# Nanobody substitutions against the DipZ thioredoxin-like C-terminal domain-containing protein

Target, from Pseudomonadota: MGFVSPEGLRADAANAYSISQPGVNEWSLSGTWTIGAERAVLDKPDGSIVYRFSARDLHLVLGPGFRGKPVPFQVTIDGKAPGSDRGADADADGNGTVTSTRLYQLVRQSGDVEERTFEIRFFDSGVEAYAFTFG

Starting nanobody, numbered sequentially like the target: QVQLVESGGGLVQPGGSLRLSCAASGFTLSDRFSSWVRQAPGEGFEWVSSIRRDGSTDDGDSAKGRFTTSRDDAKNTLYLQMSNLQPEDTGVYYCATIEIELLLRGTLSWGQGTQVTVSS

Modelled complex:
């Protein structure tokens, strides 16, 4: 399953979640999210997804906020700006915006592939998170 | 098992049209998030368009007003109808799908691509 927030999964209802530091291929949430069968929707501003991964590329399928409103985000890797490890859809400081429903290229590790902790923080509500993929 | 096969590319003059197809086998295409992606020589991948499980679409800036993405569930096939093609649209076009296996976990699959060349 991989979800490690201490509150546990509560499907199809808004629930406040807290970060728990994940092991490899585990993930947790911060903020108030409604977790459905195919996506998690952020119900209130300021939420995060944390995922520990070991891959060259990390992608995430995201959709914008309520009524299509763009949602700004910031990515960190191991608590720091991604710099040269940024993917095409974030800048070196980790900033980007969810404007349409598509796959976002968020991390591409520039050196050796290492086990890293990814976090994405969303600054506004309604954003939809569907699935991570790795390359 | 899972296969995606793009076809319909070719050489076309500026202003012309092409219809690309992506035939899926080994899975039901309408159960997945799907997209068209392209790559020009020496460049990275550019998202062209996406289609969700419910059939709704999102278009990238390069596609708006010129390209239409659709899905034929009976044929298990994704289409990209391209019109008013310009030399800048030259590249290899891929279909890509994402199977959501578990909450927030997906598997990305790509086809081999089909070459589109827009040239006089």
């Amino acid at each position: 399953m991989g979800f490690v927030s201490p509150e546990g999964l509560r499907a199809d209802a808004a629930n406040a979640y807290s970060i728990s530091q994940p092991g490899v291929n585990e993930w947790s949430l911060s903020g108030t999210w409604t977790i459905g069968a195919e996506r998690a929707v952020l119900d209130k501003p300021d939420g995060s997804i944390v995922y520990r991964f070991s891959a060259r590329d990390l992608h995430l399928v995201l959709g914008p906020g309520f009524r299509g409103k763009p949602v700004p985000f910031q990515v960190t890797i191991d608590g720091k700006a991604p710099g040269s490890d940024r993917g095409a859809d974030a800048d070196a400081d980790g900033n980007g915006t969810v404007t349409s429903t598509r796959l976002y290229q968020l991390v591409r590790q520039s050196g050796d592939v290492e086990e890293r902790t990814f976090e994405i923080r969303f600054f506004d509500s309604g954003v939809e998170a569907y699935a991570f993929t790795f390359g | 098992q899972v296969q995606l096969v793009e076809s319909g590319g070719g050489l076309v003059q500026p202003g012309g049209s092409l219809r690309l197809s992506c035939a899926a086998s080994g899975f039901t295409l309408s159960d997945r998030f799907s997209s068209w992606v392209r790559q020009a020589p020496g460049e990275g991948f550019e998202w062209v368009s996406s289609i969700r499980r419910d059939g709704s679409t999102d278009d990238g800036d390069s596609a708006k007003g010129r390209f239409t993405t659709s899905r034929d569930d009976a044929k298990n096939t994704l289409y990209l109808q391209m019109s008013n093609l310009q030399p800048e649209d030259t590249g290899v076009y891929y279909c890509a799908t994402i199977e959501i296996e578990l909450l927030l976990r997906g598997t990305l699959s790509w086809g081999q691509g089909t070459q589109v060349t827009v040239s006089s």

All structures and effects described here come from computational prediction of the interface, not from experiment.

## CDR3 and the strand around target Phe132

Predicted binding after L104I+L108T is much weaker than for the starting design. In the binder's CDR3, Leu104 packs against target Trp27, Ile49, Ala129 and Tyr130 and makes a backbone hydrogen bond to Phe132. Isoleucine keeps that bond, but trades Ile49 and Tyr130 for packing on Phe132. Thr108 hydrogen-bonds to target Thr133, where leucine packs. Either substitution could be responsible.

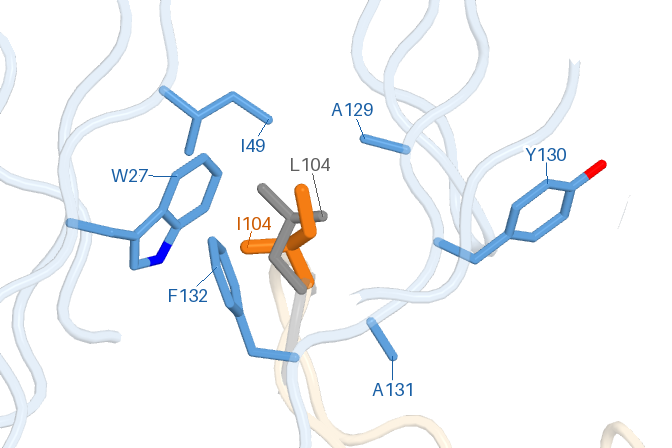
L104I beside target Trp27, Ile49, Tyr130 and Phe132, with the old side chain gray, the new one orange and target residues blue. In every panel, a dashed line is a polar contact in that particular model; some don't hold up in repeat predictions, and the text doesn't count them.

In this model, L103P+G106K appears to leave the binder far worse at binding. In the starting design, binder Leu103 rests on target Leu9, Trp27 and Ile35, while Gly106 pairs its backbone with Phe132. The mutant cannot be placed on the target with confidence, so there are no new contacts to interpret.

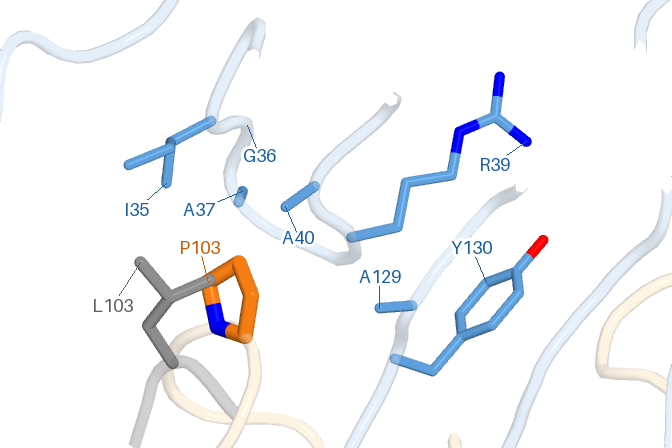
L103P near target Ile35, Ala129 and Tyr130.

Introducing S50W+L108Y lowers the predicted affinity. Ser50 in CDR2 only grazes the target, whereas tryptophan reaches target Arg102 and Leu103. Tyr108 keeps Thr133 and also touches target Leu103. However, binder Phe33, Asp58 and Ile98 each lose a partner, though Phe33 gains Tyr130. The added bulk may displace existing packing.

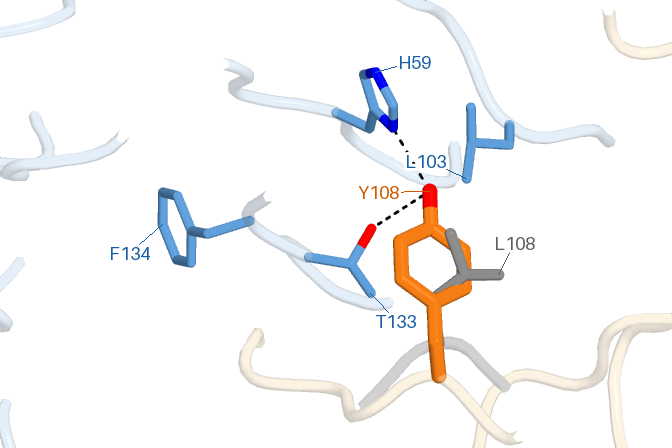
L108Y with target His59, Leu103 and Thr133.

With T107N, the computed affinity stays about where it is. Both polar side chains merely brush target Thr133, which probably explains the indifference. Binder Phe45, in the framework, gains a backbone hydrogen bond to target Gln105 without evident benefit. The starting design remains the best design so far.

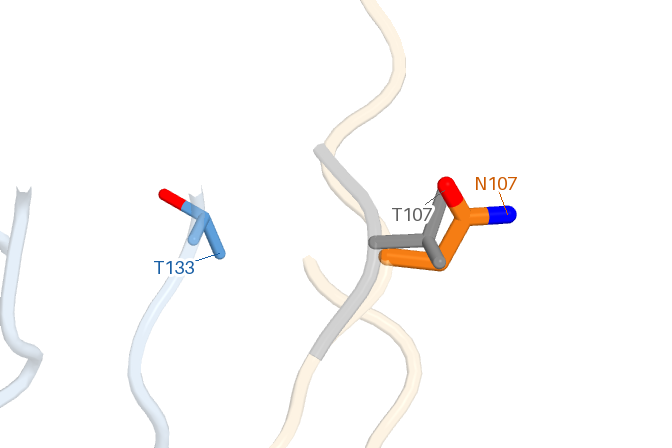
T107N next to target Thr133.

## CDR1, CDR2 and CDR3 around target Val61 and Thr101

The binder bearing R52N+L104I is predicted to stick less well than the best design so far. Arg52 in CDR2 lies against target Thr101, which the shorter asparagine hardly reaches. Ile104 again loses target Ile49 and Tyr130, perhaps because branching next to the backbone changes its fit. Binder Asp58 gains a hydrogen bond to the Thr101 backbone, but the pair is still a net loss.

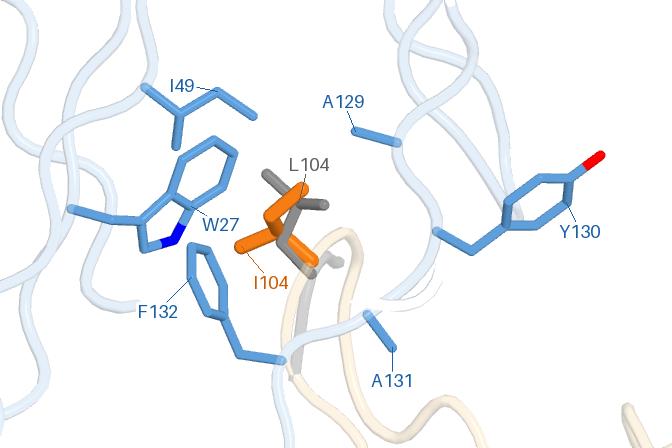
L104I among target Trp27, Ile49, Ala129 and Tyr130.

Modelled binding after F33W is weaker. Phe33 in CDR1 sits against target Val61, Thr101 and Arg102. Tryptophan keeps the first two and exchanges Arg102 for Tyr130, while binder Asp58 loses target Ser100 and binder Ile100 loses Glu38. The larger ring seems to unsettle its neighbors.

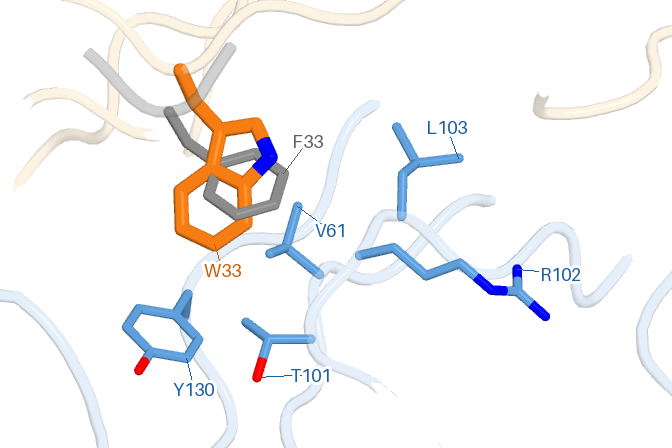
F33W with target Val61, Thr101, Arg102 and Tyr130.

F33L+R105I appears, in the model, to make a poorer binder. Leu33 retains only target Thr101, and in CDR3 Ile105 packs against target Tyr51 but cannot hydrogen-bond to it as arginine does. Several other contacts rearrange. Although this pair cannot separate the two effects, the F33W result also suggests that phenylalanine is well sized for its site.

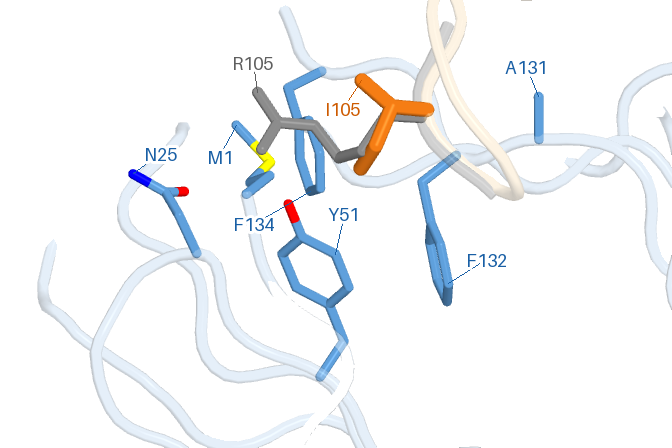
R105I near target Asn25, Tyr51 and Phe134.

Introducing G106I sharply reduces the predicted affinity, and no reliable pose emerges. Gly106 hydrogen-bonds backbone to backbone with the target strand at Phe132. Such a close approach may leave no room for a side chain, or require a conformation easiest for glycine. This single substitution makes G106K a plausible cause of the earlier loss.

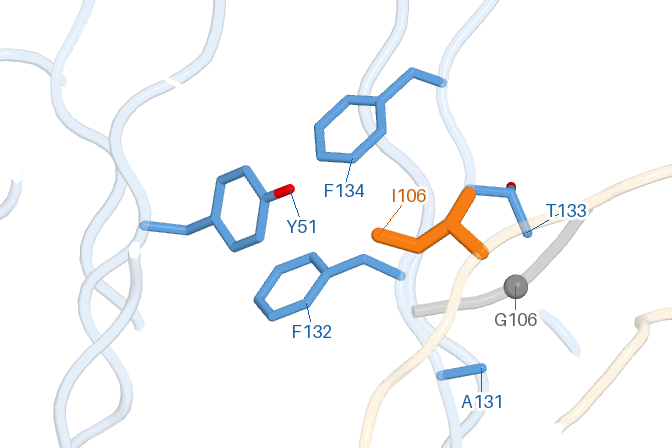
G106I by target Ala131, Phe132 and Thr133.

## The patch from target Glu38 to Ala131

With I100F, the predicted affinity rises. Ile100 in CDR3 touches target Glu38 and Tyr130; phenylalanine keeps both and extends to Val61 and Ala131. Its broad ring probably covers nonpolar surface that isoleucine leaves unfilled. The bond from binder Phe45 to target Gln105 also appears, though it brought no evident gain with T107N. I100F is carried forward as the best design so far.

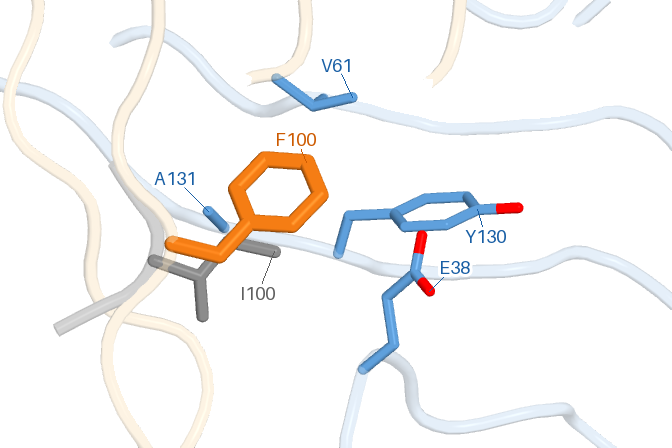
I100F against target Glu38, Val61, Tyr130 and Ala131.

The binder bearing D58I+L104V is expected to hold far less well than the I100F design. In CDR2, Ile58 keeps target Thr101 but loses Ser100. The shorter Val104 only skims Trp27 and its surroundings, and the backbone bond to Phe132 disappears. The whole binder shifts, with Arg52 leaving Thr101 for target Glu128 and Tyr130. Losing the anchor at 104 could explain the movement, but D58I may contribute.

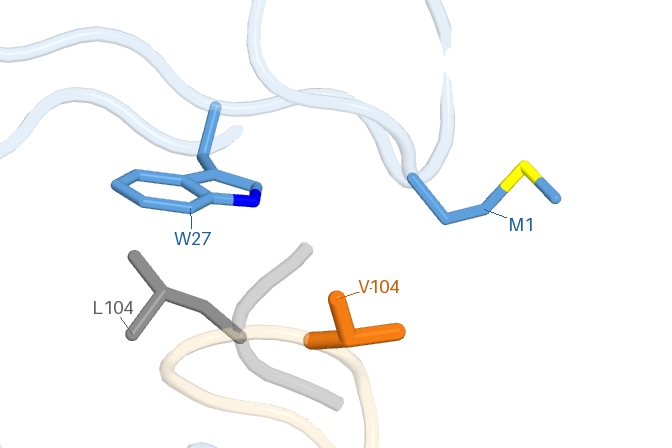
L104V near target Met1 and Trp27, with the old binder laid onto the new pose.

## CDR2 and the target loops at Glu38 and Thr101

Computed binding after R53Y is weaker. Binder Arg53 packs against target Glu38 and forms a salt bridge with it. Tyrosine is uncharged and makes little contact, so this acidic spot appears to favor a long, positively charged partner.

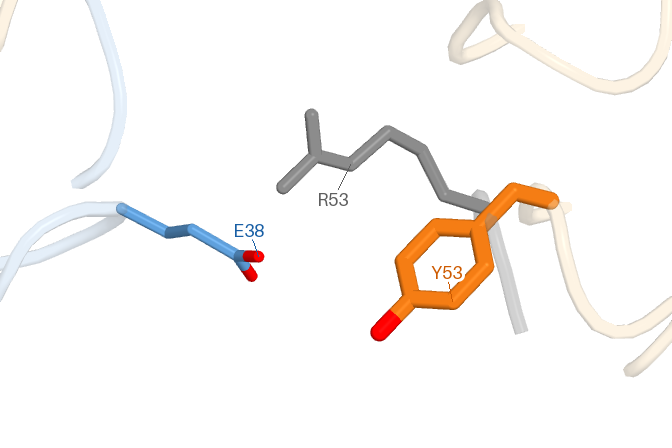
R53Y beside target Glu38.

In this model, D58S+T107S seems to leave the binder worse at holding the target. Binder Asp58 lies against target Ser100 and Thr101, which serine scarcely reaches. Position 107 remains marginal to Thr133 with either residue. The contacts point toward position 58, although neither substitution is tested alone.

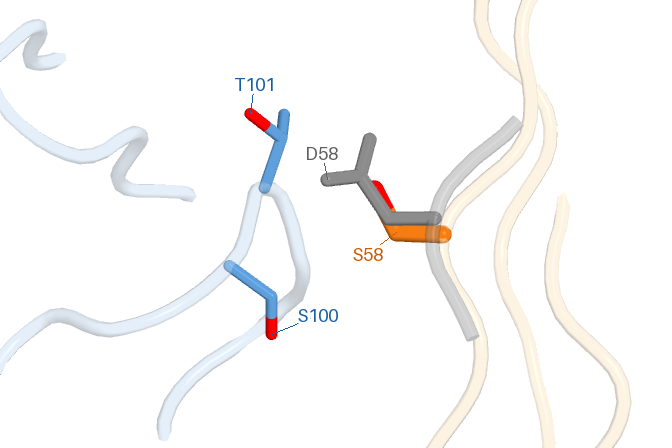
D58S with target Ser100 and Thr101.

Introducing S50H decreases the predicted affinity. In the best design so far, binder Ser50 hydrogen-bonds to the backbone of target Thr101. Histidine gives that up to pack on Arg102. Framework Trp47 moves from target Arg102 to Leu103 and Gln105, and binder Ile98 loses target Leu103. As with S50W, a ring here seems to crowd a site suited to a small residue.

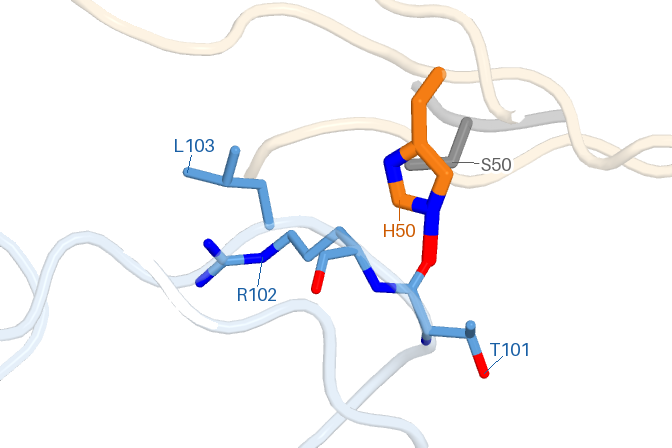
S50H near target Thr101, Arg102 and Leu103.

## CDR3 from target Leu9 to Thr133

With I98V+L103P, the modelled affinity goes up. Binder Val98 keeps target Thr133 and touches Val61 in place of target Leu103. Binder Pro103 stays on Trp27 but loses Leu9. These contacts do not explain the gain; proline might stiffen the loop in a useful shape, but neither substitution can be credited alone. Proline is evidently tolerated, which further implicates G106K in the earlier pair. Both substitutions join I100F in the best design so far.

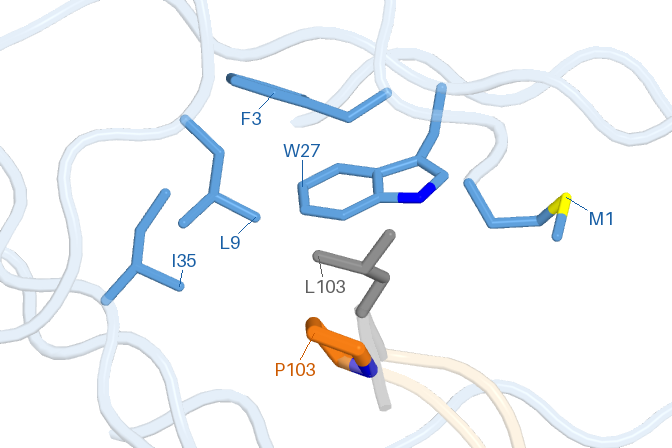
L103P with target Leu9, Trp27 and Ile35.

The binder bearing G106F is predicted to stick much more poorly than the best design so far, and has no dependable pose. As with lysine and isoleucine, the likely problem is a bulky side chain where the binder's backbone must meet target Phe132.

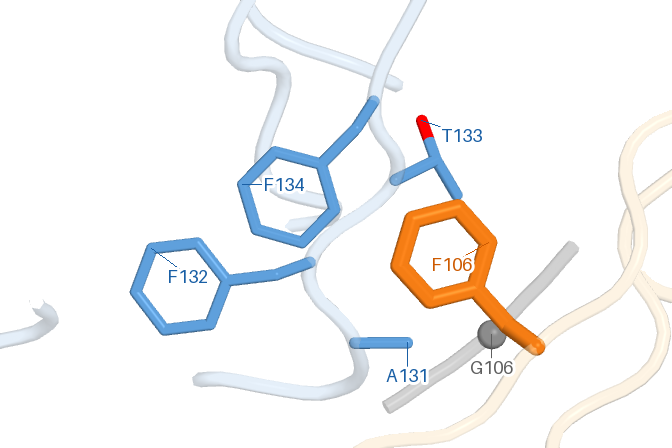
G106F near target Ala131, Phe132 and Thr133, with the mutant laid onto the earlier design's pose.

Predicted binding after L102Y+L108E is stronger. Binder Leu102 only grazes target Met1, whereas tyrosine spreads across Leu9, Ile35, Gly36 and Ala37. Glu108 preserves the packing on target Leu103 and Thr133 and adds hydrogen bonds to His59 and Thr133, polar partners that suit a carboxylate. Either or both may outweigh the lost hydrogen bonds from binder Leu104 and Arg105 to the backbones of target Tyr130 and Asn25, respectively. Both substitutions are kept in the best design so far.

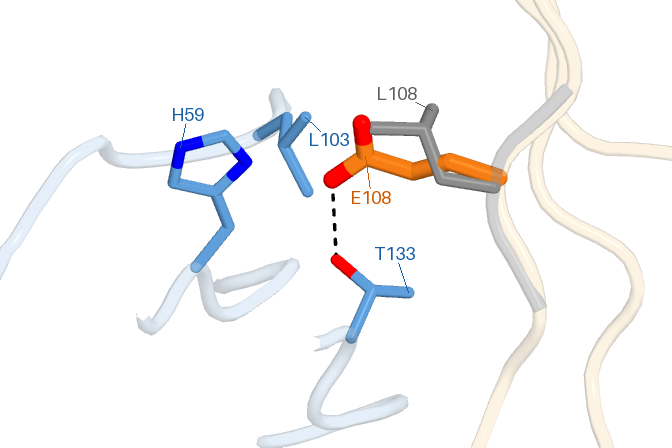
L108E with target His59, Leu103 and Thr133.

D58T+L104E appears, in the model, to make a far poorer binder, with no trustworthy pose. The substitutions replace Asp58, which here packs on target Ser100 and Thr101 and bonds to the Thr101 backbone, and Leu104, which sits against Trp27, Ala129 and Tyr130. Burying a charge in that nonpolar site would be costly, though D58T may share the blame.

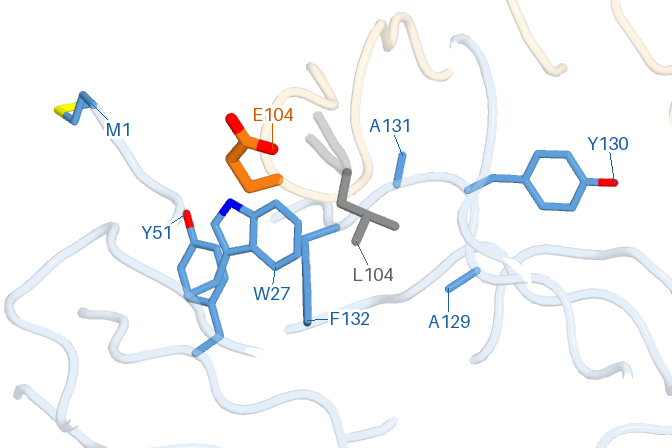
L104E among target Trp27, Ala129, Tyr130 and Phe132.

Introducing T107I reduces the computed affinity. Isoleucine, like threonine, makes only glancing contact with target Thr133. The losses lie elsewhere: binder Tyr102 leaves target Ile35 and Gly36, and Phe45 loses its bond to Gln105. The effect may travel through the loop's shape, but the local contacts give no explanation.

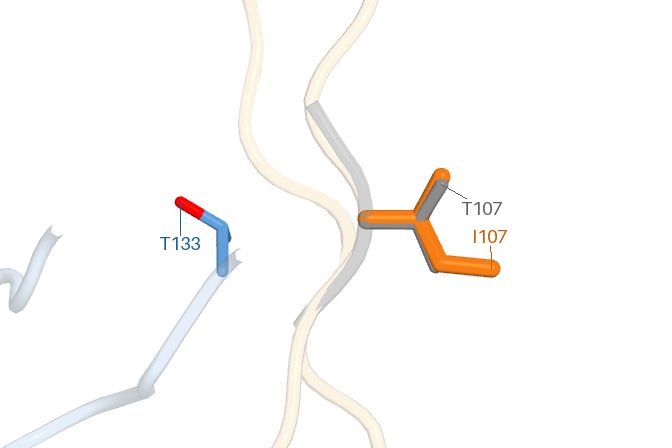
T107I next to target Thr133.

## The whole interface

The best design overall carries I98V+I100F+L102Y+L103P+L108E, all in CDR3. It is predicted to bind far better than the starting nanobody, and its interface is modelled with confidence.

Final sequence: QVQLVESGGGLVQPGGSLRLSCAASGFTLSDRFSSWVRQAPGEGFEWVSSIRRDGSTDDGDSAKGRFTTSRDDAKNTLYLQMSNLQPEDTGVYYCATVEFEYPLRGTESWGQGTQVTVSS

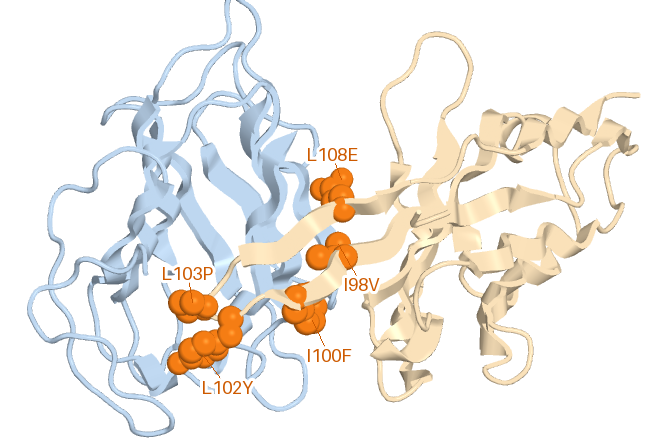
The final complex, with the target pale blue, the binder pale orange and side chains that differ from the start as orange spheres.

The predictions favor a CDR3 whose backbone pairs with target Phe132 through binder Leu104 and Gly106. Leucine suits the nonpolar site at target Trp27, Ala129 and Tyr130: every mutant with isoleucine, valine or glutamate there fares worse, though each carries a second substitution. Position 106 appears to need glycine.

Around that anchor, they favor phenylalanine at binder position 100, covering target Val61, Tyr130 and Ala131. Tyr102 on the target's Ile35 to Ala37 stretch and Glu108 at His59 and Thr133 are favored as a pair, as are the compact Val98 and Pro103. Binder Arg105 supplies a hydrogen bond to target Tyr51.

Outside CDR3, the models prefer keeping Phe33 against target Val61, a small hydrogen-bonding Ser50, Arg52 and Asp58 at the Thr101 loop, and the positive Arg53 opposite Glu38. The evidence for Arg52, Asp58 and Arg105 comes only from paired substitutions. The predictions argue against rings at 50, a larger ring at 33, isoleucine at 107, loss of the charge at 53 and, above all, bulk at 106 or a shorter or charged side chain at 104.